Substitutions in a nanobody against a DUF1902 protein

The target is a DUF1902 domain-containing protein from Campylobacterales.

Target sequence: MPAIFTANVEESDNDTWVIRLTDTEDTRQVICKDMDDFSKQLALMSEDYGSDIEVQWSKDDDVTDEHFYELHQQMAKIKEDLDLDD

Starting nanobody, numbered sequentially rather than by an antibody scheme: ELQLVESGGGLVQAGGSLTVSCAASGFTFGIIAMGWSRQAPGKERELVAAIILLSFTYYADTVKGRFTISRDNAKNTLYLQMNSLKPEDTAMYYCAALVIDVRLPDGEITKYWGQGTQVTVSG

Predicted structure:
């Protein structure tokens, strides 16, 4: 039975966006400022569940196309890290 | 520590299909991305497909529409379904994972590789 997290993309102050990460088992919630922060917070919050987790993404209707594009660009960075030799 | 073991490679004729699998074991928490890379003789390694943050999928243009990545969370197994195979798909296919180590203050990310499984497409 996987632990289910939700990740909702939201508009924020100063023409920015955030990701609201919620653990649906105990309702713990954190606001993540970018994809690097999200990756770290997800790992920290899921520590007790091991590897059996699932993330369900959503976004608010008012998230701009520009901000959604920025999120996808930050996702591309993670993909690039998988690809690169370290 | 995480261990990745690929299987399912083999010889297949052009136009055929093959599924490769990657079983993850050991410490499997903290995985933020998993994917398949391939390397043909004399070529650089190329990321073919990935699942990022357990939800977003990526495919290289050369395989889009032909390959499908999926993950079975209950089995901790990553799959790559390869259809309409071409001789150019001949390569060693490696499973990779990015893991964030929550025990470290910096949240260091470590990449793990499997040993690879050979896919050979003839003719």
């Amino acid at each position: 039975m996987p632990a289910i997290f939700t990740a909702n993309v939201e508009e924020s102050d100063n023409d920015t966006w955030v990701i609201r990460l919620t653990d649906t088992e105990d309702t713990r919630q954190v606001i993540c400022k970018d994809m690097d922060d999200f990756s770290k917070q997800l790992a920290l919050m899921s520590e007790d569940y091991g590897s059996d987790i699932e993330v369900q993404w959503s976004k608010d209707d008012d998230v701009t196309d520009e901000h959604f594009y920025e999120l996808h660009q930050q996702m591309a960075k993670i993909k690039e890290d998988l690809d690169l030799d370290d | 520590e995480l261990q990745l073991v690929e299987s399912g490679g083999g010889l297949v004729q052009a136009g055929g299909s093959l599924t490769v699998s990657c079983a993850a074991s050991g410490f499997t928490f903290g995985i933020i991305a998993m994917g398949w890379s391939r390397q043909a003789p004399g070529k650089e390694r190329e990321l073919v497909a990935a699942i990022i943050l357990l939800s977003f999928t990526y495919y290289a243009d050369t395989v889009k529409g032909r390959f499908t990545i999926s993950r079975d969370n209950a089995k901790n197994t990553l799959y790559l379904q390869m259809n309409s195979l071409k001789p150019e798909d001949t390569a060693m296919y490696y499973c990779a994972a990015l893991v964030i180590d929550v025990r470290l203050p910096d949240g260091e990310i470590t990449k793990y590789w499997g040993q690879g499984t050979q896919v050979t497409v003839s003719g």

All structures and binding effects described here are computed, and none has been measured.

The first variant changes binder phenylalanine 29 to serine in CDR1, where the ring rests against target Gly50. The substitution is computed to be strongly favorable, and this variant becomes the parent sequence. Ser29 only grazes target Glu47, while binder framework residue Asn73 gains a backbone hydrogen bond to target Ser51. Removing the bulky ring may let the nanobody settle closer to this target loop.

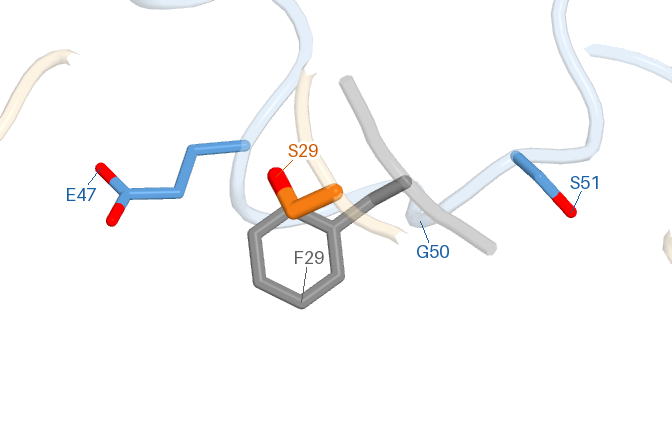
Phenylalanine 29 to serine, with the old side chain in gray, the new one in orange, and target Glu47, Gly50 and Ser51 in blue. Throughout, dashed lines are the polar contacts of just the one model drawn; some don't hold up in repeat predictions, and the text doesn't count them.

In CDR3, isoleucine 109 to phenylalanine replaces a binder residue with no steady target contact. This is expected to reduce affinity, so Ile109 stays. The new ring meets target Asp81, but binder Ile52 loses its contact with target Met75. A ring beside a carboxylate is probably a poor exchange for that hydrophobic contact.

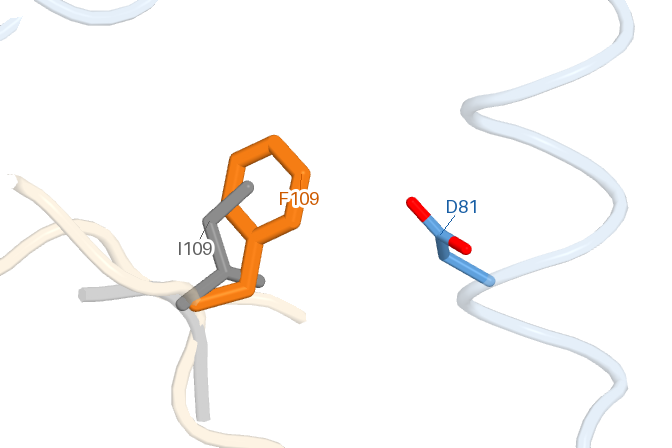
Isoleucine 109 to phenylalanine, with target Asp81.

Binder serine 29 to aspartate alters the CDR1 residue that lightly contacts target Glu47. The change is computed to be unfavorable and is dropped. Asp29 makes only marginal contact with target Glu47 and Gly50, and repulsion between the two carboxylates is a likely cost.

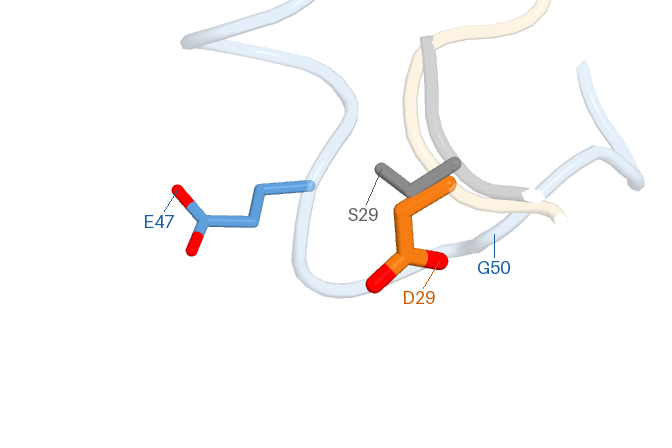
Serine 29 to aspartate, with target Glu47 and Gly50.

Leucine 98 to asparagine changes a CDR3 side chain lying against target Asp81 and Leu82. Predicted affinity is essentially unchanged, and the parent sequence keeps leucine. Asn98 retains only the Leu82 contact, and binder Ala33 now also meets that target leucine, which may offset the loss.

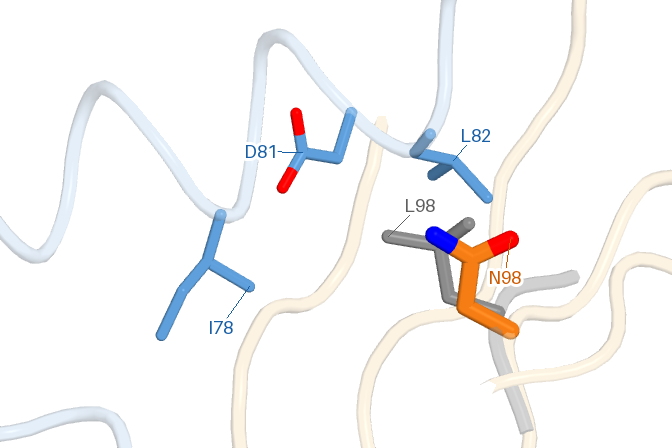
Leucine 98 to asparagine, with target Ile78, Asp81 and Leu82.

Also in CDR3, valine 102 to phenylalanine replaces a residue that sits on target Ala43 and Leu44. The variant is expected to reduce affinity and is set aside. Phe102 keeps both contacts and reaches target Glu47. The helix surface may have little room for a large nonpolar ring that extends toward an acidic side chain.

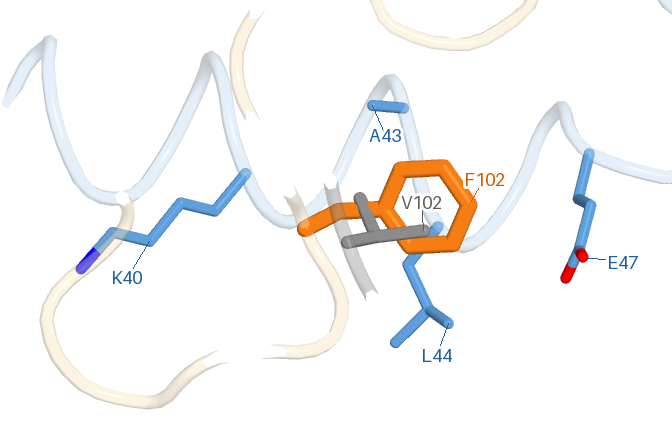
Valine 102 to phenylalanine, with target Lys40, Ala43, Leu44 and Glu47.

Binder serine 29 to threonine adds a methyl group to the residue grazing target Glu47. The computed effect is neutral, so serine remains. Thr29 makes fuller contact with that glutamate, suggesting that either small, uncharged hydroxyl side chain suits the site.

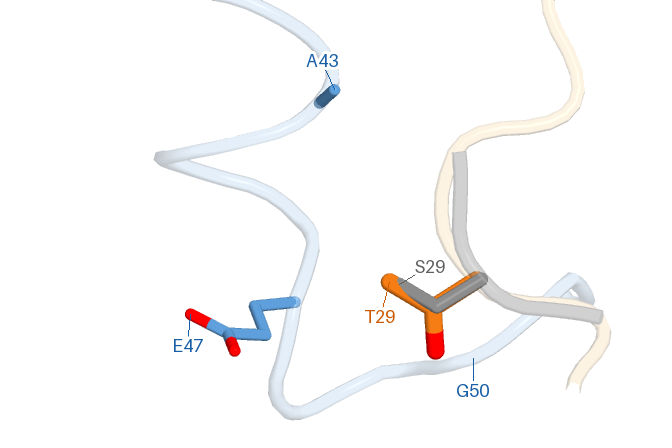
Serine 29 to threonine, with target Ala43, Glu47 and Gly50.

The next substitution is lysine 111 to tyrosine in CDR3. The lysine hydrogen-bonds to the backbone of target Asp81, Leu82 and Leu84 and lies against Leu82. Replacing it is computed to be strongly unfavorable, and Lys111 is retained. The variant cannot be placed reliably on the target, so its contacts are unknown. Lysine's ammonium group probably caps exposed carbonyls at the end of the target helix, an arrangement that tyrosine cannot reproduce.

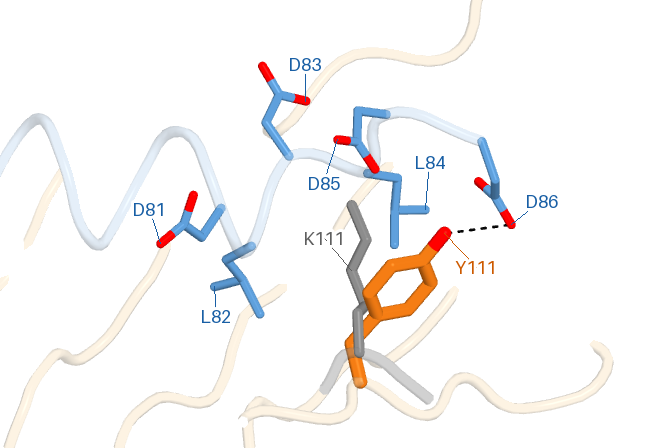
Lysine 111 to tyrosine, with target residues Asp81 through Asp86.

In CDR1, isoleucine 31 to phenylalanine changes a residue that makes no lasting contact with the target. The substitution is expected to enhance affinity, and it joins Ser29 in the parent sequence. Phe31 has no steady target contact either, and binder Asn76 loses its hydrogen bond to target Ser51. The contacts do not explain the gain, although an effect on the shape of CDR1 is possible.

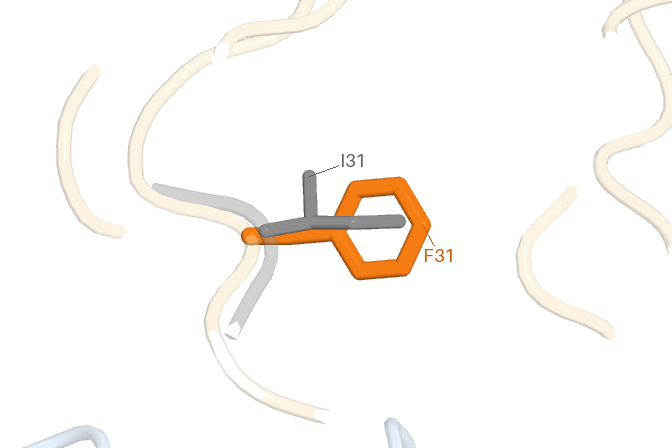
Isoleucine 31 to phenylalanine, with no target residue near enough to draw.

Threonine 28 to isoleucine alters another CDR1 position without a steady partner on the target. The result is computed to be unfavorable, and threonine stays. Ile28 brushes target Gly50 and Ser51, binder Arg71 gains a hydrogen bond to the Ser51 backbone, and binder Leu53 loses contact with target Ser39. The nanobody may be shifting toward the target loop at the expense of packing against the helix.

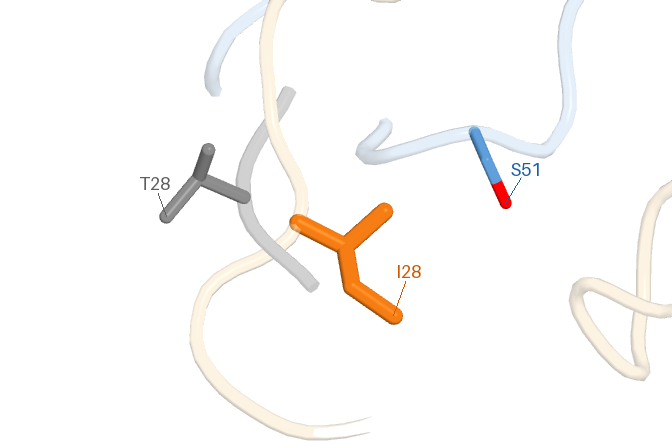
Threonine 28 to isoleucine, with target Ser51.

Binder serine 29 to aspartate is now tested with Phe31 present, where the serine lightly contacts target Ser46, Glu47 and Gly50. It is expected to reduce affinity here too and is not kept. Asp29 lies directly against target Glu47, again consistent with repulsion between like charges.

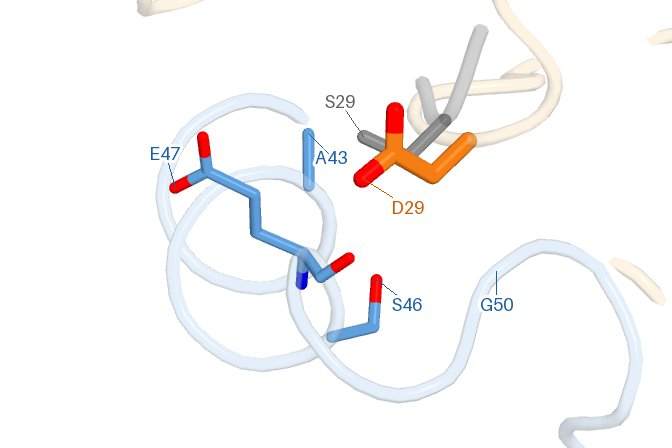
Serine 29 to aspartate, with target Ala43, Ser46, Glu47 and Gly50.

In CDR2, serine 55 to valine replaces a binder residue that hydrogen-bonds to target Trp57 and to the backbone of target Val55. This variant is computed to be unfavorable, leaving the parent sequence as it is. The new valine touches target Trp57 but forms neither bond, so the hydroxyl appears to serve this strand better than a nonpolar group does.

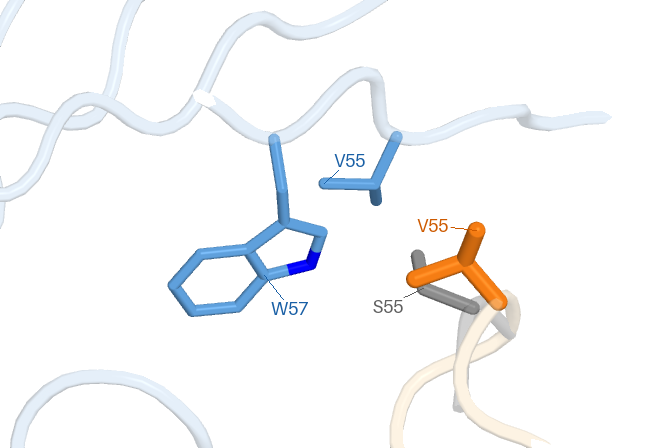
Binder serine 55 to valine, with target Val55 and Trp57.

Leucine 104 to glycine removes a CDR3 side chain with no persistent target contact. No clear change in affinity is expected, and leucine is kept. Gly104 does not engage the target either, which fits a position contributing little to the interface.

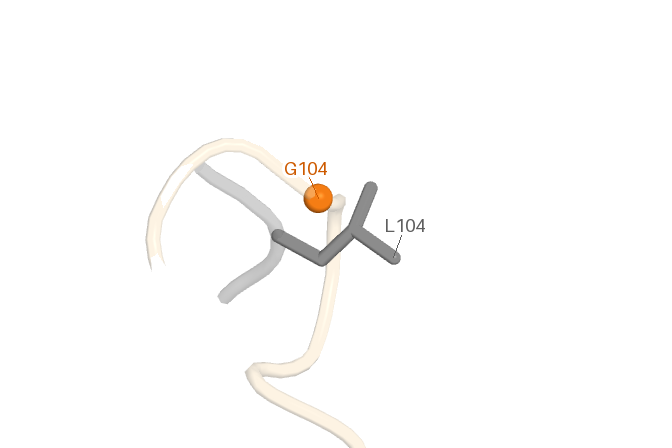
Leucine 104 to glycine, with no target residue close enough to show.

Phenylalanine 27 to serine takes a ring from CDR1 that has no steady contact with the target. The variant is computed to be on a par with the parent sequence and is not adopted. Ser27 also lacks a partner, which may be why the same exchange matters so much less here than at position 29.

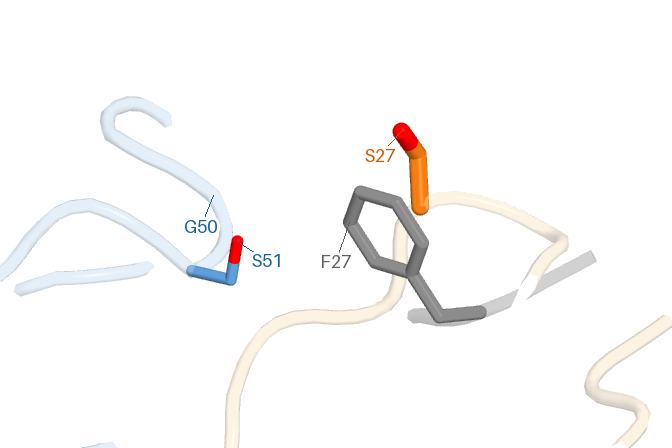
Phenylalanine 27 to serine, with target Gly50 and Ser51.

Arginine 103 to serine changes a CDR3 residue in glancing contact with target Glu47. Predicted affinity holds about level, and arginine stays. Ser103 has no steady target contact, suggesting that the loose pairing of opposite charges adds little.

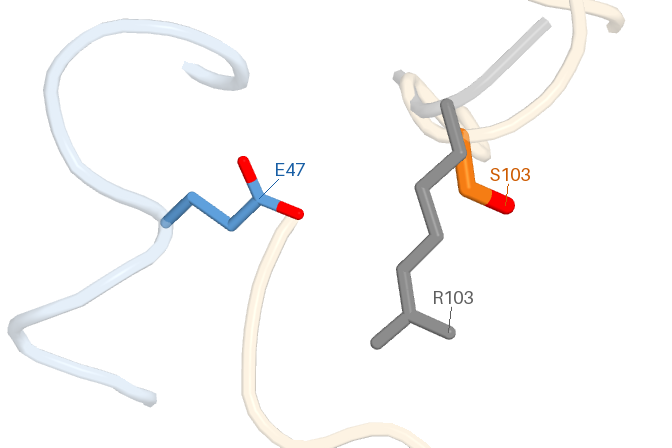
Arginine 103 to serine, with target Glu47.

In CDR2, tyrosine 58 to tryptophan enlarges the ring lying along target Lys79. The substitution is computed to be neutral and is not carried forward. Trp58 keeps the same contact, so either aromatic face probably serves against the hydrocarbon part of the lysine.

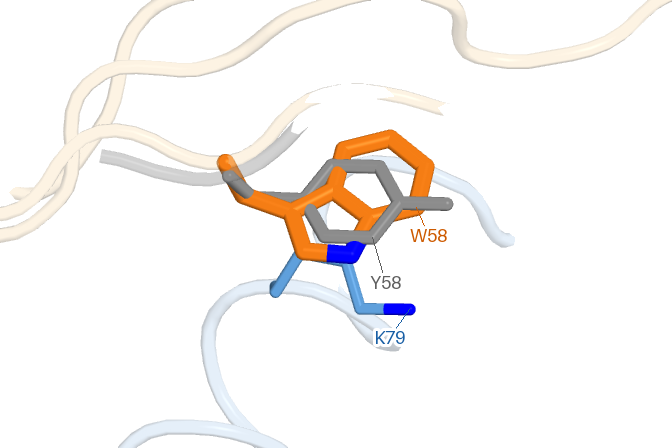
Tyrosine 58 to tryptophan, with target Lys79.

Phenylalanine 56 to tyrosine adds a hydroxyl to the CDR2 ring that contacts target Trp57 and Met75. This is expected to reduce affinity sharply, and Phe56 remains. Tyr56 keeps the contact with the methionine but loses the one with the tryptophan. The hydroxyl may be hard to accommodate in this hydrophobic site, displacing the ring.

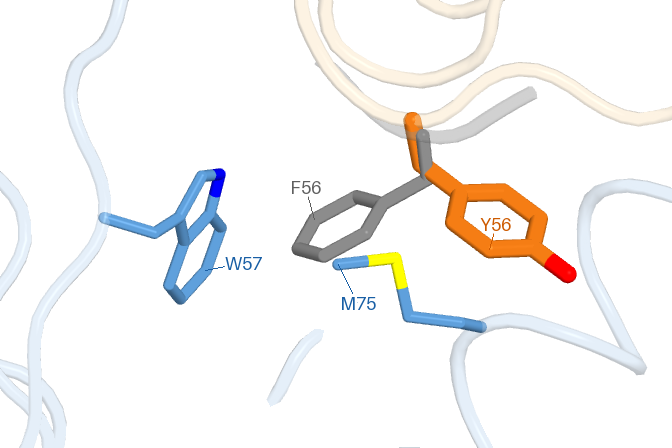
Phenylalanine 56 to tyrosine, with target Trp57 and Met75.

Binder valine 102 to threonine puts a hydroxyl on the side chain resting on target Ala43 and Leu44. The computed outcome is about the same, so the parent sequence keeps valine. Thr102 preserves both contacts. Taken with the phenylalanine variant, this suggests that a compact, branched shape matters more here than being fully nonpolar.

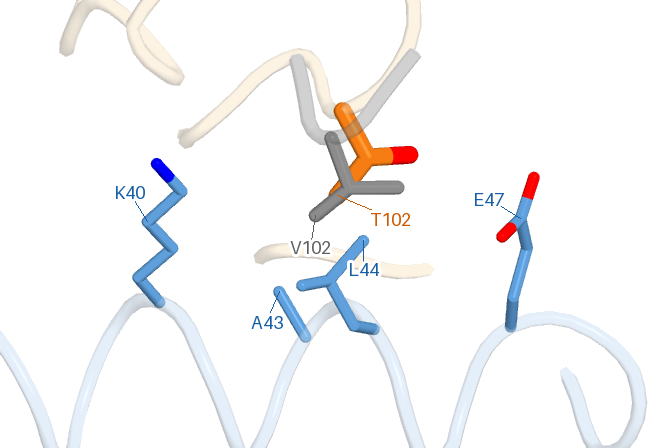
Valine 102 to threonine, with target Lys40, Ala43, Leu44 and Glu47.

Alanine 33 to serine modifies a CDR1 residue that just reaches target Ile78 and Leu82. The substitution is computed to be unfavorable and is discarded. Ser33 keeps those faint contacts, and binder Ile100 gains one with target Ser39. The contacts alone give no clear cause, but a hydroxyl near two hydrophobic side chains may lack a hydrogen-bond partner.

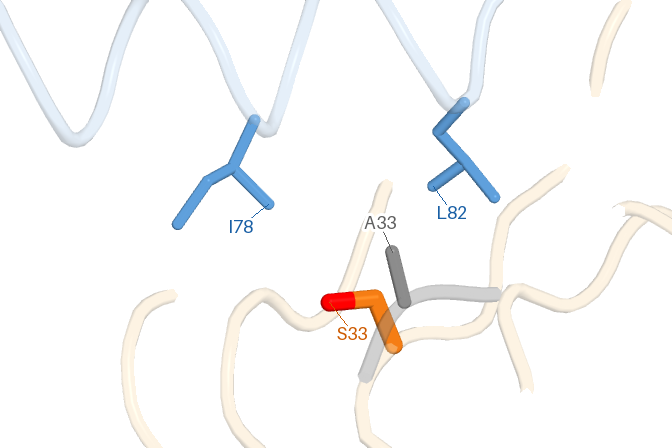
Alanine 33 to serine, with target Ile78 and Leu82.

Binder phenylalanine 56 to isoleucine exchanges the ring against target Trp57 and Met75 for a branched aliphatic group. The change is expected to reduce affinity greatly, so phenylalanine is retained. Ile56 still touches both residues, while binder Arg71 gains a hydrogen bond to the backbone of target Ser51 and binder Asn73 gains contact with target Asp52. These contacts do not account for the loss. Alongside the tyrosine result, it suggests that the site prefers a ring that is both flat and nonpolar.

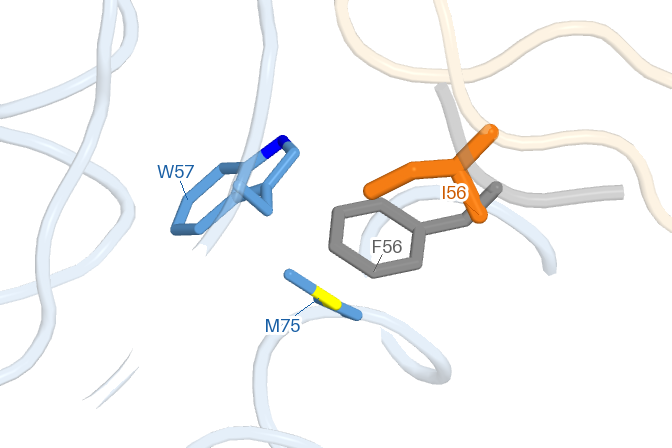
Phenylalanine 56 to isoleucine, with target Trp57 and Met75.

The best design overall carries phenylalanine 29 to serine and isoleucine 31 to phenylalanine. It is computed to be far more favorable than the starting nanobody, and its interface is predicted with moderate confidence.

Final sequence: ELQLVESGGGLVQAGGSLTVSCAASGFTSGFIAMGWSRQAPGKERELVAAIILLSFTYYADTVKGRFTISRDNAKNTLYLQMNSLKPEDTAMYYCAALVIDVRLPDGEITKYWGQGTQVTVSG

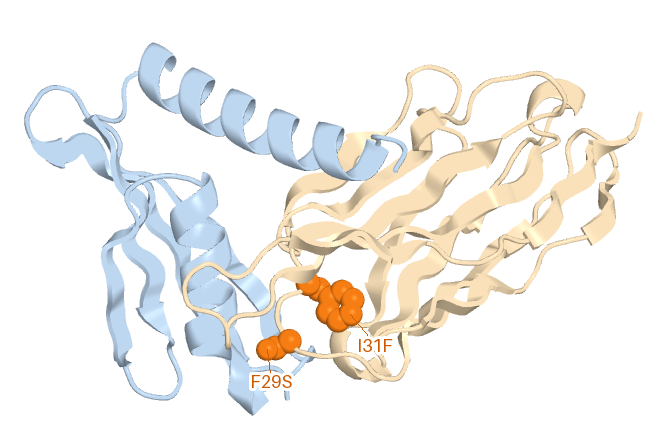
The final complex, with the target in pale blue, the binder in pale orange, and binder Ser29 and Phe31 as orange spheres.

Against this target, the predictions favor a hydrophobic CDR2 surface supported by specific hydrogen bonds. Among the binder positions tested, the costliest to replace are Phe56, whose plain aromatic ring meets target Trp57 and Met75, and Lys111, which bonds to the target backbone at a helix end. Binder Ser55 is preferred over valine, probably for its hydrogen bonds to the target strand. Binder Leu47, Ile52 and Leu53 also cover the target helices in the model, though no variant tests them.

In CDR1, the predictions favor a small, uncharged residue at 29, serine or threonine, along with alanine at 33 and phenylalanine at 31, whose benefit seems indirect. Binder position 102 suits a compact valine or threonine, 58 accepts tyrosine or tryptophan, and 27, 98, 103 and 104 tolerate the substitutions tried. The binder changes to avoid are a bulky ring or a negative charge at 29, isoleucine at 28, a hydroxyl at 33, tyrosine or isoleucine at 56, phenylalanine at 102 or 109, and tyrosine at 111. Several of these add contacts yet lower predicted affinity, so a side chain's fit in size, charge and polarity appears to matter more than how much of the target it reaches.